Student: What is the target, and where does the binder sit?

Tutor: It is a FeoA domain protein from Eubacteriales. The binder, a nanobody, covers several strands and the helical and loop residues beside them. Every structure and binding effect here, however plausible, is computed rather than measured.

Student: The target sequence is: MRSLAQLERDEKCRVERLLLAGDMKRRLMDLGFTKGTTVTCVLCGSGIKAYLVRGAVIALRNEDADKVPVSEIKN

The starting nanobody, numbered sequentially rather than by an antibody scheme, is: EVQLVESGGGLVQPGGSLRLSCVGSGRMSDVVLMGWYRQAPGQEPEFLARILIDGYTDYADSVKGRFTISRDLAKSTVYLQMDYLKPEDTAVYYCNAQRAGGIPEAWGQGTQVTVSS

Computed backbone of the complex, before any changes:
């Protein structure tokens, strides 16, 4: 299954779940990284990406984004 | 803690240019994303430009080709070069910063830009 860390610039996906734990999981859920939410990668760095989620742009390091499985949005 | 201070605003004629600076202090080494926004009276804040720690940039369509974000890591400073200014660019300009995981640091107090003859 693909993760947020594998998105290309401008690619949209839907969050499936969070495999993170603790405070980071709670923070990401509060920011809108919950099952079914659409996320767009707006900037792709080599070790970090920025994501548009529910109107806010959130930067995640790839090691954290790898723990967020995603699914394709059917066009 | 991160503190941000904007400067470089002022009065400029249509067609003119300004360069804004945003100087950060405190725990700047944790900052991975910085951006510029503006707000005119009675309006919602408008995103203008953002830059990742590794230099990648993104711009709002309304300012592409006229505004350029850049930064100097050694000075903990991000810049907004604004060219071909129009009266519609009149606003208070703010910078912000974010740590990874969506942890907002601070917004600056803003710098006024007025484009008028």
């Amino acid at each position: 299954m693909r993760s947020l860390a594998q998105l290309e610039r401008d690619e949209k996906c839907r969050v499936e779940r969070l495999l993170l734990a603790g405070d980071m999981k709670r923070r990401l859920m509060d920011l809108g990284f919950t099952k079914g939410t659409t996320v767009t990668c707006v900037l792709c760095g080599s070790g970090i990406k920025a994501y548009l989620v529910r109107g806010a742009v959130i930067a995640l390091r790839n090691e954290d984004a790898d723990k967020v499985p995603v699914s394709e949005i059917k066009n | 803690e991160v503190q941000l201070v904007e400067s470089g605003g002022g009065l400029v004629q249509p067609g003119g240019s300004l360069r804004l600076s945003c100087v950060g202090s405190g725990r700047m080494s944790d900052v991975v994303l910085m951006g510029w926004y503006r707000q005119a009276p009675g309006q919602e804040p408008e995103f203008l430009a953002r830059i990742l720690i590794d230099g990648y940039t993104d711009y709002a369509d309304s300012v592409k080709g006229r505004f350029t974000i850049s930064r100097d890591l050694a000075k903990s400073t991000v810049y907004l070069q604004m060219d071909y200014l129009k009266p519609e660019d009149t606003a208070v300009y703010y910078c912000n910063a974010q740590r990874a995981g969506g942890i907002p640091e601070a917004w600056g107090q803003g710098t006024q830009v007025t484009v008028s003859s």

Replacements are in the binder, and each mutant is compared with the parent sequence, the best design so far. What is the expected outcome of L52→F?

Tutor: Binding is likely much impaired. In CDR2, L52 rests against target L43 and I48, whereas the mutant has no reliable bound position. Perhaps the rigid ring cannot fit where leucine does.

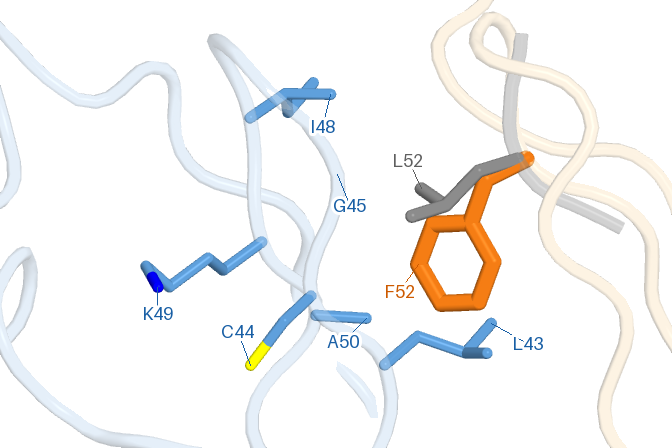
L52→F overlaid on the parent's pose near target L43 and I48, with the old side chain gray, the new one orange and target residues blue. Dashes in these pictures mark polar contacts in a single prediction; the text follows the consensus of the predictions, so the two can differ.

Student: Does Y56→A hurt binding?

Tutor: No, it is predicted to help, and this becomes the parent sequence. The CDR2 tyrosine lies against target G45, while alanine only grazes L43, C44 and G45. Removing the ring may let that target loop sit more comfortably.

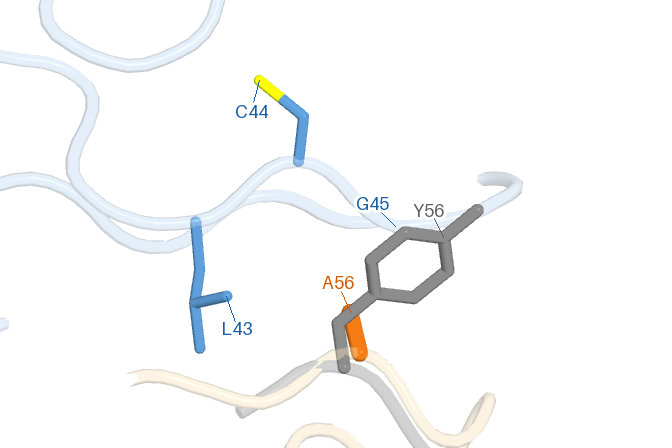
Y56→A beside target L43, C44 and G45.

Student: Quick question: does A100→W improve binding?

Tutor: No, predicted binding is far worse. In CDR3, A100 just brushes target A59 and R61, and tryptophan presses against R61. It may be too bulky for this spot.

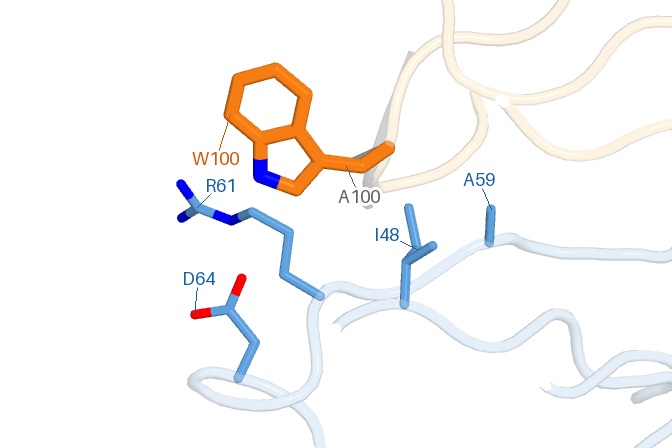
A100→W with target A59 and R61.

Student: Is the D58→Y mutant predicted to bind more weakly or more strongly?

Tutor: More weakly, by prediction. Tyrosine still touches target R9 and L43, but this CDR2 position loses its salt bridge to R9, a probable cause. Binder T57 also loses a backbone hydrogen bond to R9, and binder R99 ends up near the similarly charged target R27.

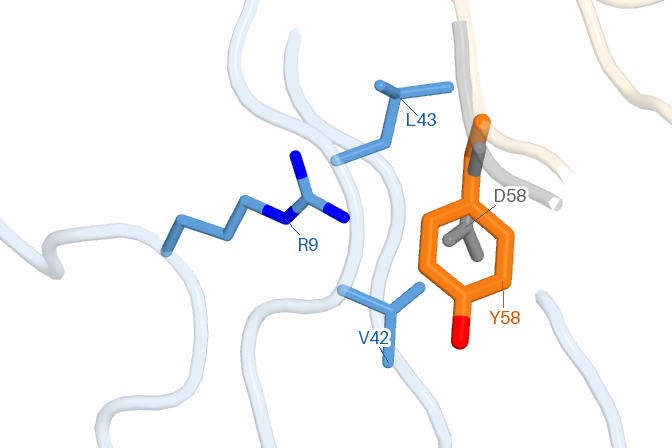
D58→Y with target R9 and L43.

Student: Can you assess whether Q98→D makes a better or worse binder?

Tutor: A worse one is expected. Q98 in CDR3 hydrogen-bonds to the backbone of target V57 and A59, while aspartate holds no lasting contact. It is shorter and lacks the amide's hydrogen-bond donor, which could explain the loss.

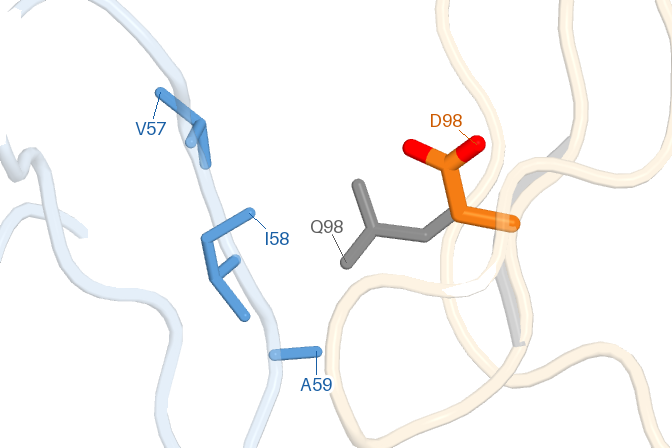
Q98→D beside target V57, I58 and A59.

Student: Is binding impaired by R50→I?

Tutor: Yes, modelled binding is impaired. Either side chain at this CDR2 position meets target L43 and V57. Binder L33, Y37 and F47 even gain contacts with V57, although binder D54 stops leaning on target G45. These contacts don't readily explain the decline.

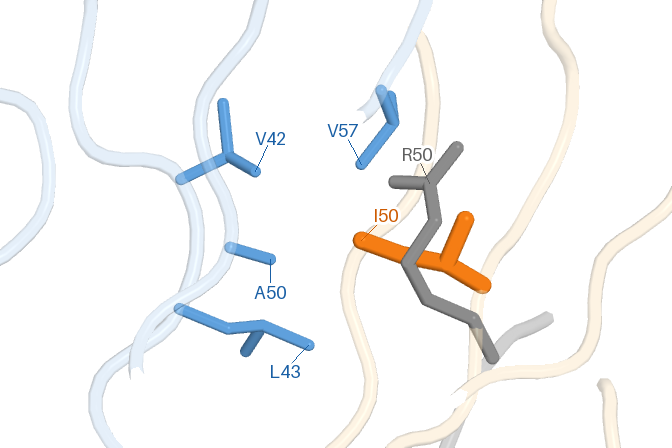
R50→I with target L43 and V57.

Student: What is expected of I103→F?

Tutor: Likely comparable binding, so the parent sequence stays. This CDR3 position trades contact with target R27 for L31, apparently an even exchange.

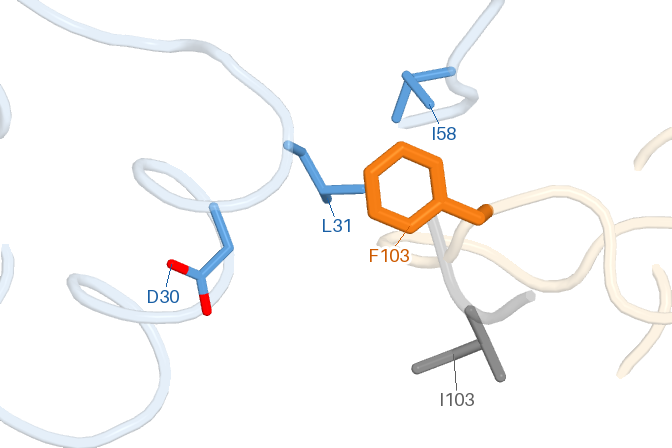
I103→F near target L31 and I58, with the parent overlaid on the mutant's pose.

Student: Does D54→N hurt binding?

Tutor: Yes, it is predicted to hurt. Both CDR2 side chains touch target G45, but asparagine loses the hydrogen bond to the S46 backbone. A charged carboxylate may be the better partner for that loop's backbone NH groups.

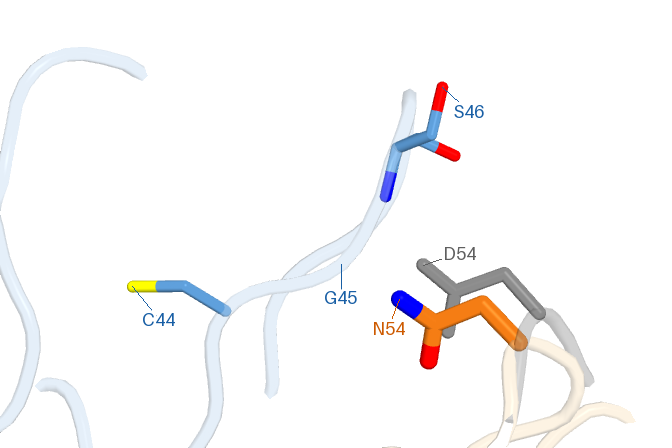
D54→N beside target G45 and S46.

Student: Is G101→T expected to make it bind better?

Tutor: No, computed binding falls. G101 in CDR3 forms a backbone-to-backbone hydrogen bond with target A59. Threonine loses this and touches target M24, while binder I103 leaves target R27. Branching so near the backbone may disturb the pairing.

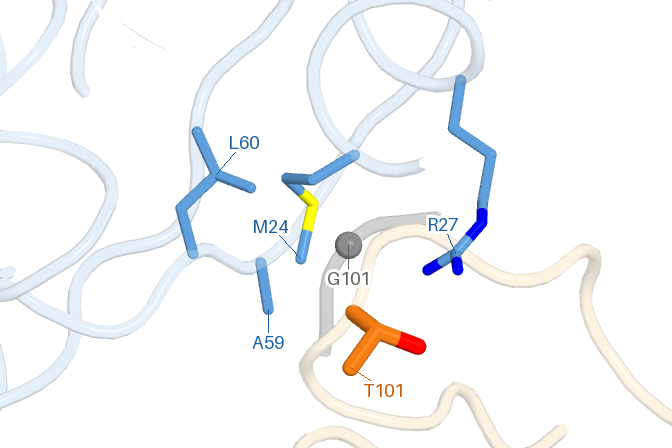
G101→T with target M24, R27 and A59.

Student: Would L52→H + D58→A be weaker or stronger than the parent sequence?

Tutor: It is predicted to be much weaker. No dependable pose emerges, whereas the parent has leucine against target L43 and I48 and aspartate paired with target R9. Losing both a hydrophobic contact and a charge pair could explain it, but their effects cannot be separated.

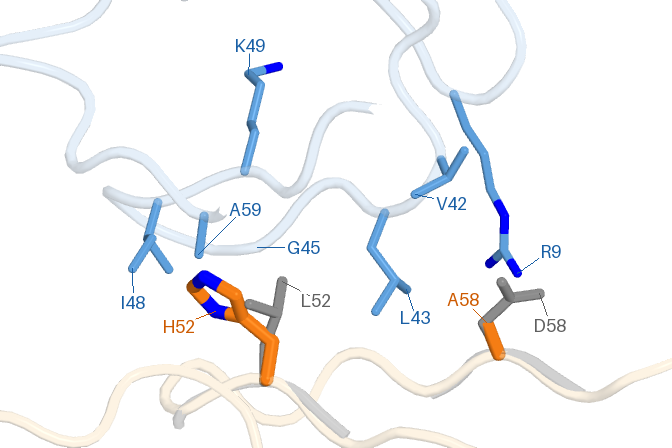
L52→H + D58→A overlaid on the parent's pose near target R9, L43 and I48.

Student: Does Q98→W give a better or a worse binder?

Tutor: A far worse one, as modelled. Tryptophan keeps the hydrogen bond to target V57 but not A59, and binder I103 loses target R27. Given the aspartate result too, glutamine's size and amide seem well matched to this strand.

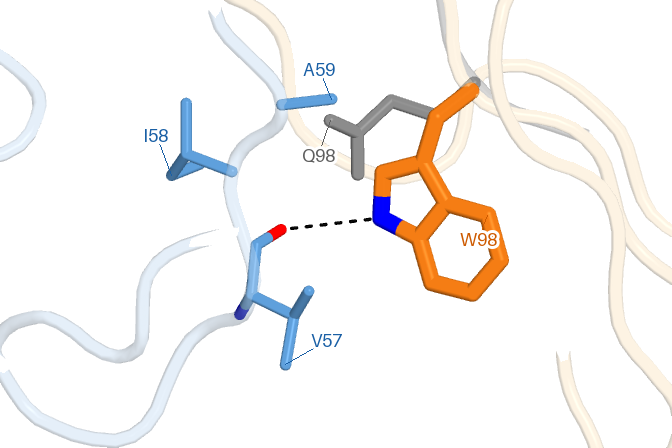
Q98→W beside target V57, I58 and A59.

Student: Is binding impaired by G102→N + I103→P?

Tutor: Not at all; predicted binding is enhanced, and both join the parent sequence. G102 only skims target L31, I58 and A59. Asparagine takes over the contact with target R27 from binder I103, while proline meets target L31. CDR3 thus engages both helical residues, which may be the benefit, though neither replacement can be credited alone.

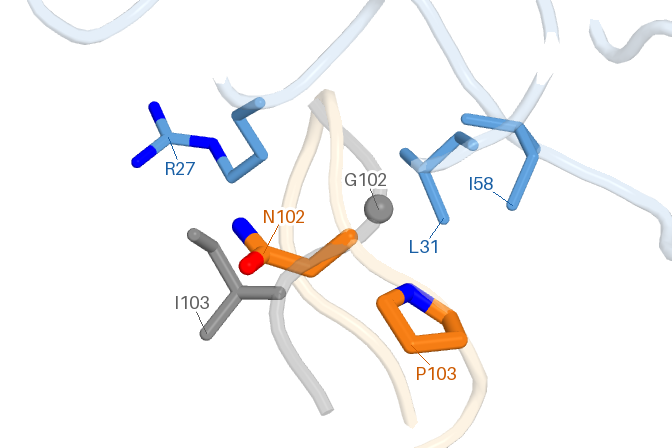
G102→N + I103→P with target R27, L31 and I58.

Student: What is the expected outcome of R99→Y?

Tutor: Likely improved binding, and it is carried forward. Neither CDR3 side chain holds a steady target contact, and binder Q98 loses its hydrogen bond to target A59, so the contacts leave this gain unexplained.

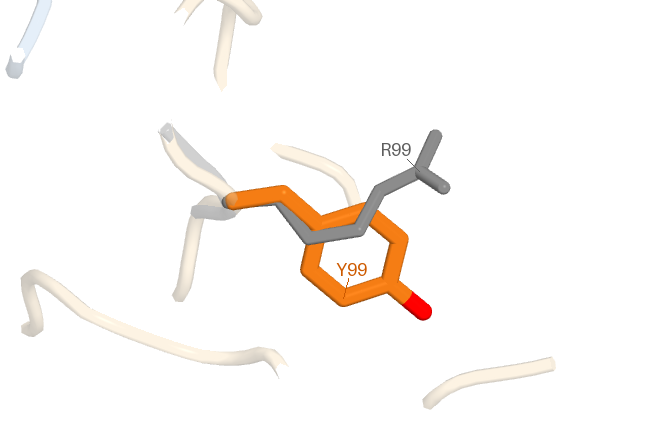
R99→Y, with no target residue near enough to draw.

Student: Does D54→E hurt binding?

Tutor: No, predicted binding is essentially unchanged, and D54 stays. Glutamate keeps the hydrogen bond to target S46, adds one to the G47 backbone and reaches I48, while binder N102 loses target R27. Set beside asparagine, this suggests that charge matters more than length.

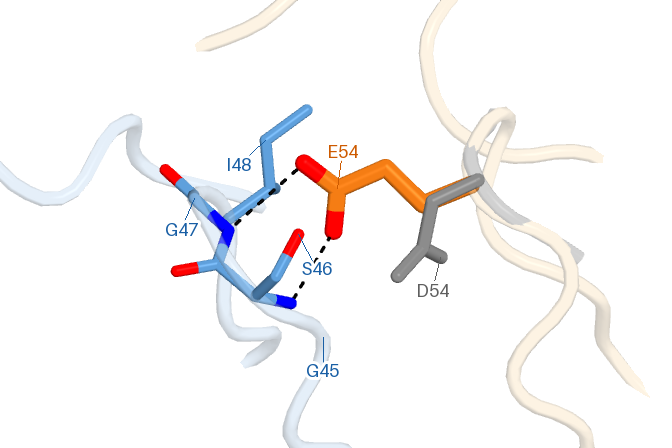
D54→E along target G45, S46, G47 and I48.

Student: Does V32→Q improve binding?

Tutor: No, it is expected to bind far worse. Both CDR1 side chains lie against target I48, so the partner is unchanged. A polar amide probably suits that hydrophobic neighbour less than compact valine does.

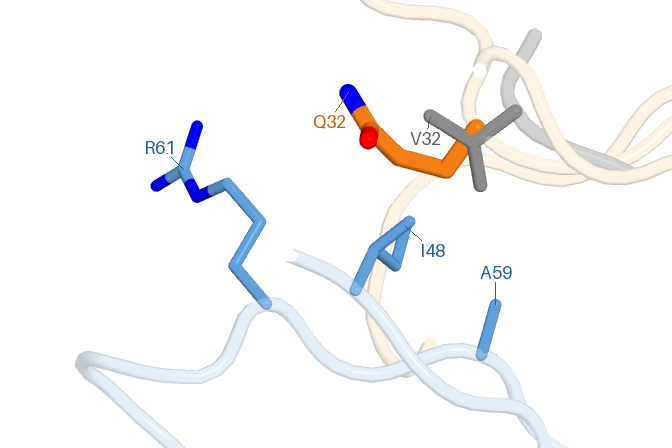
V32→Q with target I48, A59 and R61.

Student: Is V32→Q + G101→M expected to bind more weakly or more strongly than the parent sequence?

Tutor: More weakly, as modelled. Q32 still meets target I48. Methionine keeps glycine's backbone bond to target A59 and adds contacts with M24, R27, L28, L60 and D64, though binder L33, N102 and P103 lose packing. The drop is smaller than with V32→Q alone, so methionine may partly compensate, but its effect by itself is unknown.

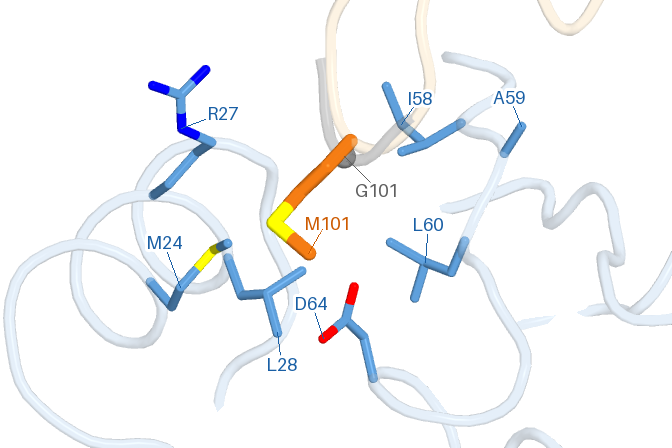
G101→M among target M24, R27, L28, A59, L60 and D64.

Student: Which design comes out best overall?

Tutor: The one carrying Y56→A + R99→Y + G102→N + I103→P. It is predicted to bind far better than the start, with a confidently modelled interface.

Its sequence is: EVQLVESGGGLVQPGGSLRLSCVGSGRMSDVVLMGWYRQAPGQEPEFLARILIDGATDYADSVKGRFTISRDLAKSTVYLQMDYLKPEDTAVYYCNAQYAGNPPEAWGQGTQVTVSS

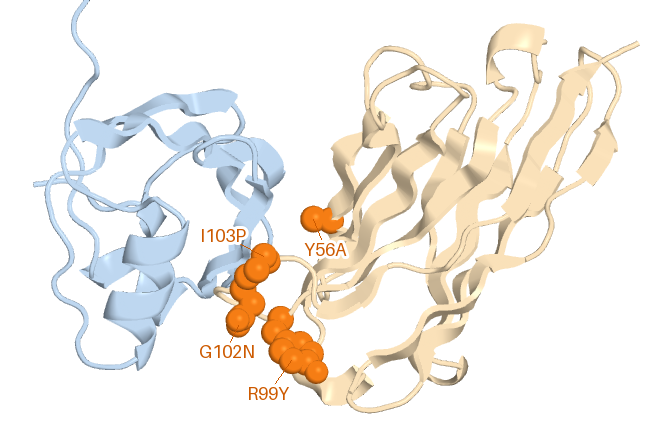
The final complex, with the target pale blue, the binder pale orange and side chains that differ from the start as orange spheres.

Student: What does this target want from a binder?

Tutor: The predictions favor modest aliphatic side chains over the target's hydrophobic strands: binder V32 on I48, L33 on A59, and L52 on L43 and I48. Around them, they prefer arginine to isoleucine at binder position 50, a small residue at 56, a carboxylate at 54 for the target's S46 backbone, and D58 paired with target R9.

In CDR3, they favor Q98 bonding to the backbone of target V57, a residue at 101 that preserves backbone pairing with target A59, and N102 with P103 against target R27 and L31. Tyrosine is preferred to arginine at 99, for no evident contact reason. They argue against aromatic bulk at binder positions 52, 98 and 100, neutralizing 54 or 58, glutamine at 32, aspartate at 98 and threonine at 101.